Client: My target is the molybdopterin synthase sulfur carrier subunit from a Chloroflexota bacterium: MIQVRVHFFSTIRARVGKKTIQVELPAGARVEDLKREIARLYPEAAAAIASMLTSVNQVFSEDSTEIPDQAEVAFFPHVSGG

The starting antibody Fv is: VH: QVQLVQSGAEVKKPGSSVKVSCKASGGTFRYSPISWVRQAPGQGLEWMGWIVARFGYTNYAQKFQGRVIITADESSNTAYMELNSLKSEDTAVYYCAKDQELYDSSGYLYENGGLGIWGQGTMVTVSS VL: DIVLTQTPLSLPVSLGDQASISCRSSQSLLDEDYLISFHWYLQKPGQSPKLLIYKVSNRASGVPDRFSGSGSGTDFTLKISRVEAEDLGVYFCSQHIFPLSITFGAGTKLELK

Predicted starting complex, target first:
Amino acid sequence: MIQVRVHFFSTIRARVGKKTIQVELPAGARVEDLKREIARLYPEAAAAIASMLTSVNQVFSEDSTEIPDQAEVAFFPHVSGG
Amino acid sequence: QVQLVQSGAEVKKPGSSVKVSCKASGGTFRYSPISWVRQAPGQGLEWMGWIVARFGYTNYAQKFQGRVIITADESSNTAYMELNSLKSEDTAVYYCAKDQELYDSSGYLYENGGLGIWGQGTMVTVSS
Amino acid sequence: DIVLTQTPLSLPVSLGDQASISCRSSQSLLDEDYLISFHWYLQKPGQSPKLLIYKVSNRASGVPDRFSGSGSGTDFTLKISRVEAEDLGVYFCSQHIFPLSITFGAGTKLELK
Repeated sequence: MIQVRVHFFSTIRARVGKKTIQVELPAGARVEDLKREIARLYPEAAAAIASMLTSVNQVFSEDSTEIPDQAEVAFFPHVSGG
Repeated sequence: QVQLVQSGAEVKKPGSSVKVSCKASGGTFRYSPISWVRQAPGQGLEWMGWIVARFGYTNYAQKFQGRVIITADESSNTAYMELNSLKSEDTAVYYCAKDQELYDSSGYLYENGGLGIWGQGTMVTVSS
Repeated sequence: DIVLTQTPLSLPVSLGDQASISCRSSQSLLDEDYLISFHWYLQKPGQSPKLLIYKVSNRASGVPDRFSGSGSGTDFTLKISRVEAEDLGVYFCSQHIFPLSITFGAGTKLELK
């Protein structure tokens, strides 16, 4: 199992109702797996999370990116607010 | 090692625009932010904004909002900074810069927010 | 906007002196958002800035161990244990708020008396 710290910014933070959460995932999990788990935990955020930009340890990442153990993952909207 | 090579010096008149290029080689371009930082003669550093090329994601410093446009071309690994409505106060050296590339014990790339890689700078002189 | 206040703005030294430069941020690094980081840069005359210390206390590659960084919250310090001629130049502190912005301090000029 890996431990992932998730940061929510902008509108996704409002939909989830938290700034950060801790998520546990199987080893080898990808960003897409994390997005699915967040959608399960927070159904009201499910549509929004699917379309978010993602960073893993401050490296902007694709849905197919593998997540290392103890990663810091951030979600924020595609449209930059600056 | 990642290198950032910028376009040459420019002399511009007030009211015109300038577009400075920054070509990256030897490292990651698509997913890493490329920042633009300027320095007027004898002055400090001002962050202008950044872009993440793969996603077209930009952020601009409030001072430059509405005057600066940062773009990127993934096919040439080149970022661009365009500054419009130039004034004499825009006379400065313009740098592109990028976070240093660090790797964890498992070989995953991560970035720590430190601008470890800098272009050589591009002097832009605005005079009538 | 975040403001970084560096003191002093000019620091005259003799070679071999210990030097200390302070930076105060208007925004605490202890904010619940763990994506805030703090760095130091050195710019020598006629050169691009060079990353010196990242994430408060980590020396960048090739930086001698006479440089050390410390601090937390809003107050940060760069120390040079024994100043050498190659250390002269302007030191900038910087704070990154990922994925939003980067801010620099005004700089401290380290120069010979």

Where do they meet?

Consultant: Numbering runs sequentially along each chain. HC and LC mark the antibody's heavy and light chains, and unmarked residues are the target's. HC Tyr31, Pro33, Val52, Phe55 and Tyr57 gather with LC Phe98 around the target's Phe60. Leu53, Phe76 and Phe9 offer more nonpolar surface, while HC Arg54 forms a salt bridge with Glu62. All structures and binding effects here are computed predictions, not experimental findings.

Client: In the first trial, how does HC Tyr108His/LC Tyr34Glu compare with the start?

Consultant: It outperforms the start in predicted affinity and becomes the running best. HC His108 still rests against Pro68 but lacks the tyrosine's hydrogen bond to Glu66. LC Tyr34 only grazes His7, whereas glutamate forms a salt bridge with Arg13. LC Glu32 also pairs with Arg5, and HC Thr58 gains hydrogen bonds to the backbone of Gly81 and Gly82. Charge pairing plausibly helps, though neither change is tested alone.

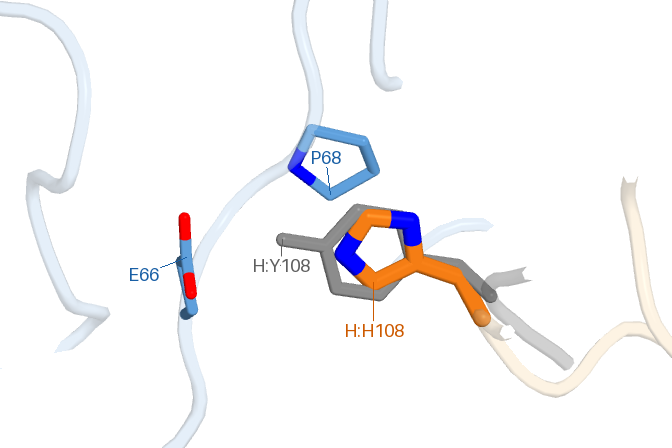
HC Tyr108His near Glu66 and Pro68, with the old side chain gray, the new one orange and target residues blue. In every panel, a dashed line is a polar contact in that particular model; only those that persist from model to model count as bonds in the text.

Client: What happens to affinity with HC His108Tyr/LC Asp33Gly?

Consultant: Predicted affinity falls, so both are dropped. The restored tyrosine meets Pro68 without regaining Glu66. LC Asp33 lies against Lys19 and hydrogen bonds to Thr20, with a backbone bond to His7. Glycine trades these for a backbone bond to Arg13. Removing the side chain may loosen the loop, but either change could be responsible.

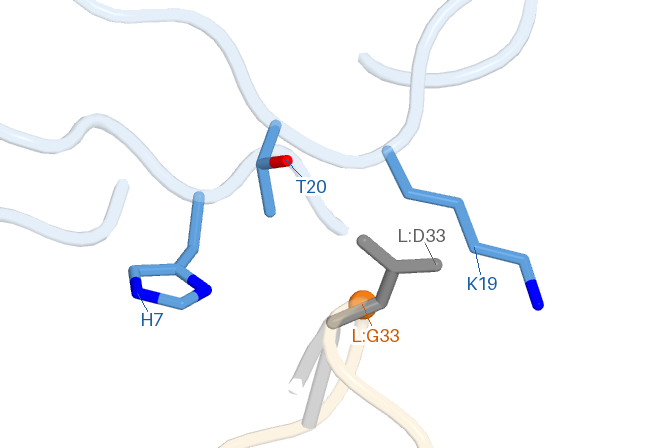
LC Asp33Gly with His7, Lys19 and Thr20.

Client: If we make HC Phe55Ile, do we lose affinity?

Consultant: Yes, modelled affinity falls, and phenylalanine stays. Its ring spans Leu53, Phe60, Ser61 and Glu62, while isoleucine reaches only Leu53 and Phe60. The neighboring HC Arg54 salt bridge disappears too. A broad, flat ring seems to support this patch better than a shorter, branched side chain.

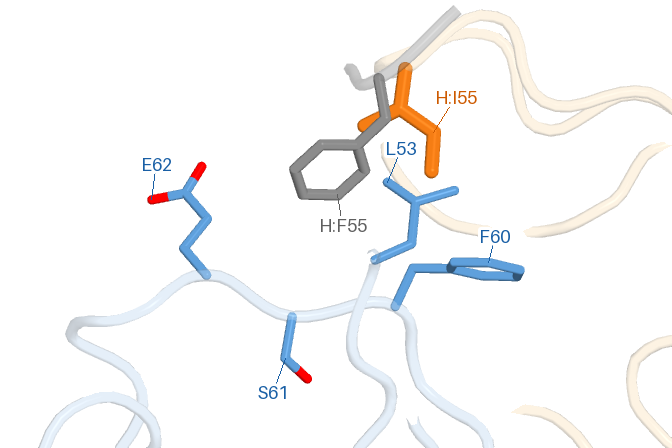
HC Phe55Ile with Leu53, Phe60, Ser61 and Glu62.

Client: How does HC Thr28Ser compare with the running best?

Consultant: It matches it closely in predicted affinity and is not adopted. Neither residue has a lasting contact with the target. The bond from HC Thr58 to Gly82 is lost, which suggests it matters little.

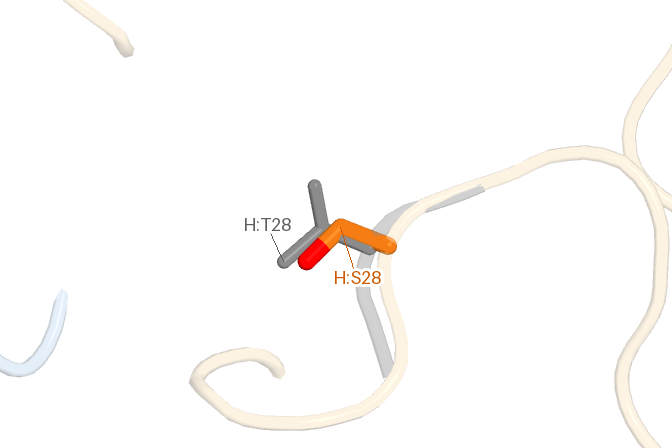
HC Thr28Ser, with no target residue near enough to show.

Client: Describe the effect of HC Tyr31Asn/LC Asp33Asn.

Consultant: Predicted affinity falls, and the running best stands. HC Tyr31 leans on Glu62 and hydrogen bonds to it, whereas the shorter asparagine merely brushes Phe60. LC Asn33 keeps Lys19 and Thr20 but loses the backbone bond to His7, along with a negative charge beside the lysine. Lost reach, lost charge or both could explain it.

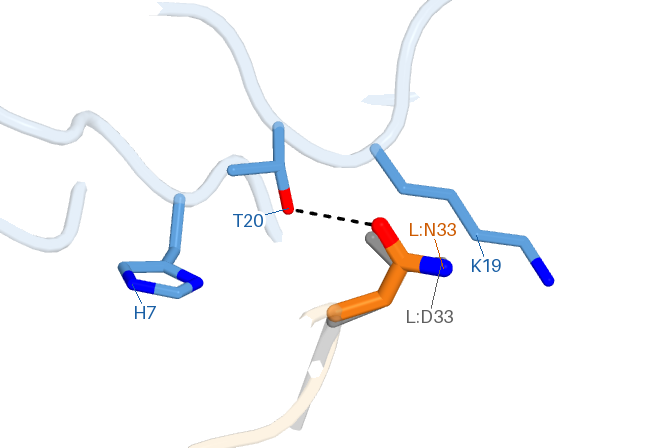
LC Asp33Asn with His7, Lys19 and Thr20.

Client: Does HC Tyr57His cost us affinity?

Consultant: Yes, computed affinity falls, so tyrosine remains. Histidine keeps Leu53, Phe60 and Val79 and adds a hydrogen bond to the Val79 backbone, but it no longer reaches Phe76. The new bond apparently cannot repay the loss of aromatic packing.

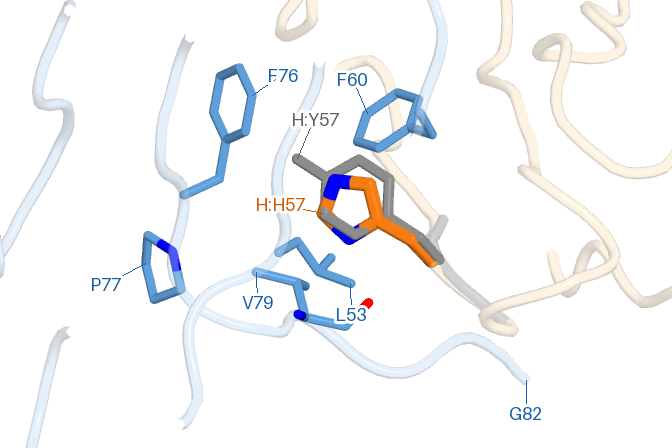
HC Tyr57His with nearby residues including Leu53, Phe60, Phe76 and Val79.

Client: How does HC Phe55Leu/LC Glu32Tyr measure up?

Consultant: It is predicted to fall far short of the running best and is set aside. Leucine, like isoleucine, holds Leu53 and Phe60 but gives up Ser61 and Glu62. LC Glu32 has a salt bridge and a backbone bond to Arg5, while tyrosine finds no stable partner. Contacts with Pro68, Val59 and His7 also go. Both changes may hurt, in unknown proportions.

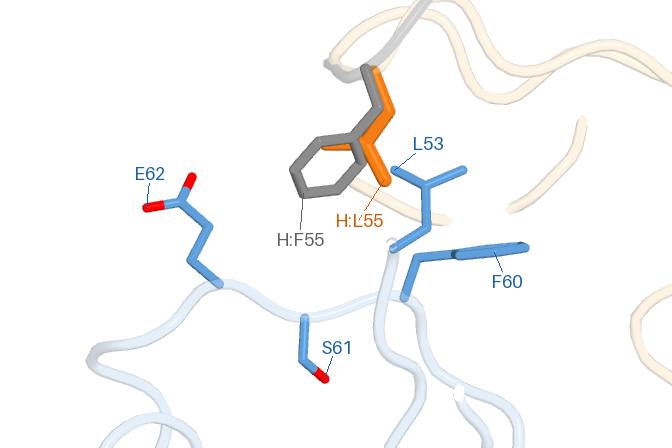
HC Phe55Leu with Leu53, Phe60, Ser61 and Glu62.

Client: What does HC Leu115Met/LC Leu35Ile do?

Consultant: Predicted affinity holds steady, and neither is carried forward. HC position 115 does not engage the target with either residue. LC Ile35 keeps leucine's contacts with His7 and Phe9 and adds Gln58, so that spot appears to accept either nonpolar shape.

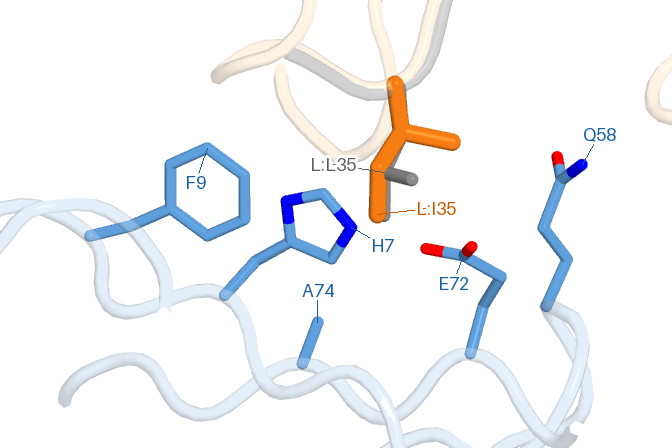
LC Leu35Ile with His7, Phe9, Gln58, Glu72 and Ala74.

Client: If we make HC Val52Phe, do we lose affinity?

Consultant: Yes, predicted affinity falls sharply, and valine stays. Valine sits against Phe60 among several other antibody side chains, so a ring may simply not fit. That is only an inference, since the variant has no reliable modelled placement from which to read contacts.

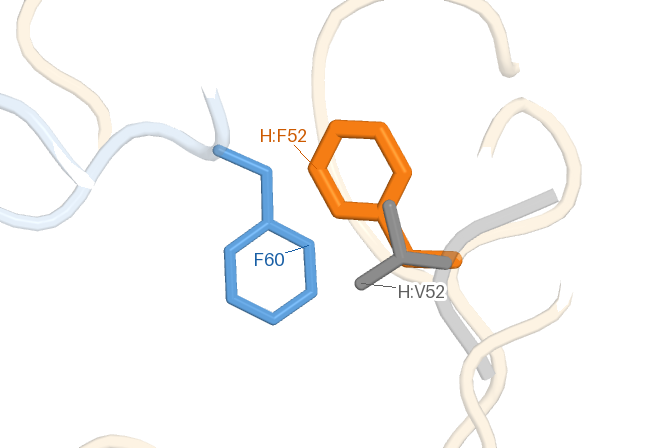
HC Val52Phe with Phe60.

Client: How does HC Leu109Pro compare?

Consultant: It outperforms the running best in predicted affinity and takes its place. Leucine lies against Val59, whereas proline only skims Val56, Asn57 and Val59. Nearby, however, HC Glu111 gains a hydrogen bond from its backbone to that of Asn57. Proline restricts backbone rotation and may hold this third heavy-chain loop in a shape that suits the pairing.

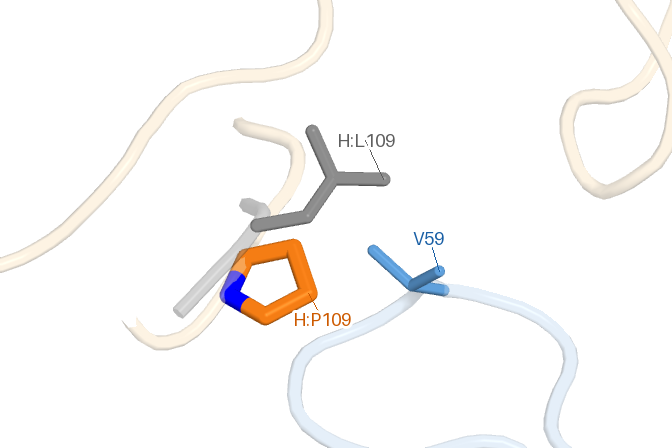
HC Leu109Pro with Val59.

Client: Describe the effect of LC Ser37Glu.

Consultant: Predicted affinity falls steeply, so serine is kept. Serine has no persistent target contact, while glutamate hydrogen bonds to Gln58, so the contacts do not explain the drop. Perhaps confining a larger, charged group at the interface costs more than the bond returns.

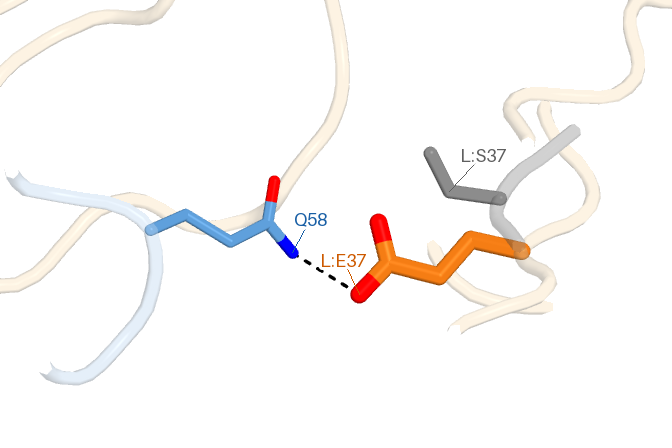
LC Ser37Glu with Gln58.

Client: Do we lose affinity with the combination LC Ser37Glu/Ile102Val?

Consultant: Yes, modelled affinity again falls a long way, and both are discarded. Glutamate makes the same bond to Gln58, and neither residue at LC position 102 engages the target. HC Trp50 now meets Phe60, apparently without making up for the glutamate.

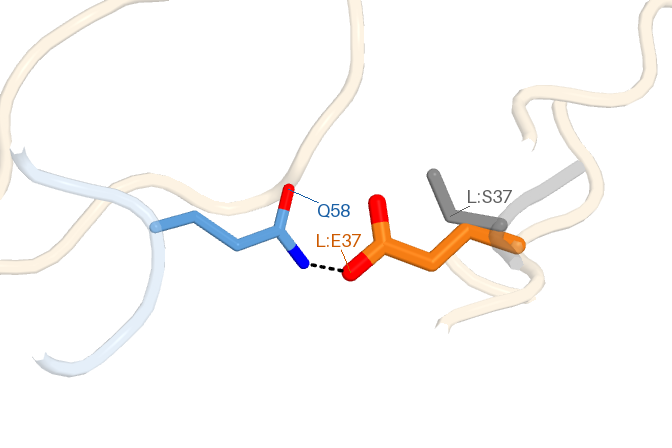
LC Ser37Glu beside Gln58 in this paired variant.

Client: What comes of HC Arg54Ser?

Consultant: It falls far short in predicted affinity, so arginine stays. Serine is short and uncharged, and nothing replaces the salt bridge to Glu62. HC Tyr31 also loses its packing against Glu62, HC Pro33 leaves Phe60, and LC Asp33 loses its bond to His7. This suggests the arginine helps seat the wider interface.

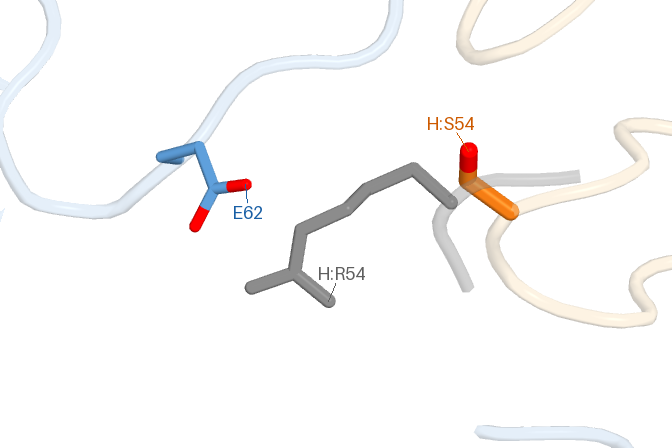
HC Arg54Ser with Glu62.

Client: How does affinity respond to LC Ser37Glu/His96Glu?

Consultant: Predicted affinity falls heavily, and neither is kept. LC Glu37 now only grazes Gln58, and replacing LC His96 removes its own light touch there. HC Glu111 comes off Val59, and LC Pro99 off Phe9. Added negative charge may be unwelcome here, though LC Ser37Glu alone already gives a large predicted loss.

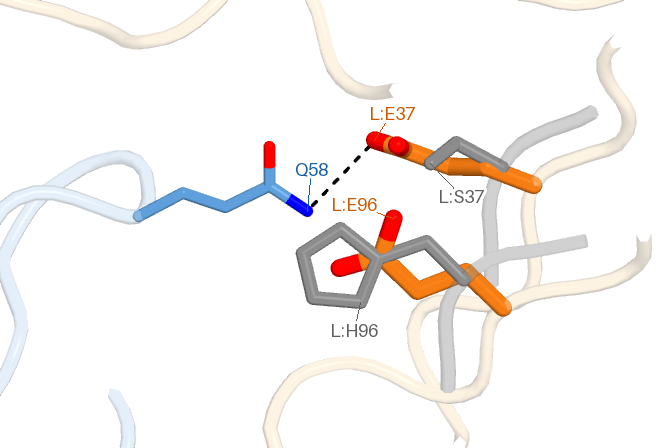
LC Ser37Glu/His96Glu with Gln58.

Client: If we make LC Leu100Ile, do we lose affinity?

Consultant: No, predicted affinity is about the same, and the running best is unchanged. Neither side chain settles against the target, which probably explains why moving the branch matters so little.

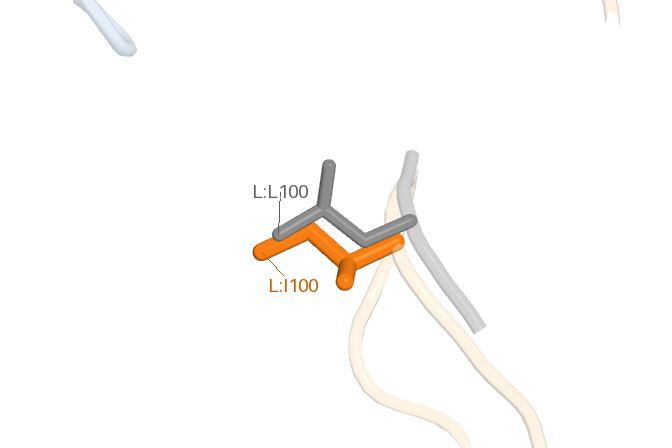
LC Leu100Ile, with no target residue near enough to show.

Client: Which design is best overall?

Consultant: The one carrying HC Tyr108His/Leu109Pro and LC Tyr34Glu. It is predicted to bind far better than the start, with a confidently modelled interface: VH: QVQLVQSGAEVKKPGSSVKVSCKASGGTFRYSPISWVRQAPGQGLEWMGWIVARFGYTNYAQKFQGRVIITADESSNTAYMELNSLKSEDTAVYYCAKDQELYDSSGHPYENGGLGIWGQGTMVTVSS VL: DIVLTQTPLSLPVSLGDQASISCRSSQSLLDEDELISFHWYLQKPGQSPKLLIYKVSNRASGVPDRFSGSGSGTDFTLKISRVEAEDLGVYFCSQHIFPLSITFGAGTKLELK

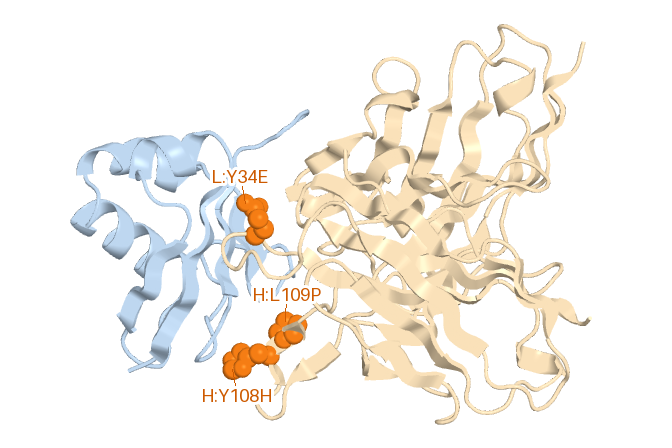
The whole final complex, with the target pale blue, the antibody pale orange and side chains that differ from the start as orange spheres.

Client: So what does this target want from a binder?

Consultant: The predictions favor a close nonpolar fit around Phe60, with compact HC Pro33 and Val52 and the large rings of HC Phe55, HC Tyr57 and LC Phe98. LC Leu35 and Pro99 extend that cover to Phe9.

Around this core they favor complementary charges: HC Arg54 at Glu62, alongside HC Tyr31, and acidic LC positions 32 to 34 toward Arg5, Lys19 and Arg13. The evidence for those acidic residues, as for HC Tyr31 and HC His108, comes only from paired changes. Proline is favored at HC position 109, probably for loop shape.

They disfavor smaller side chains at HC positions 54, 55 and 57, a bulky ring at HC position 52, and glutamate at LC position 37, even when it adds a hydrogen bond.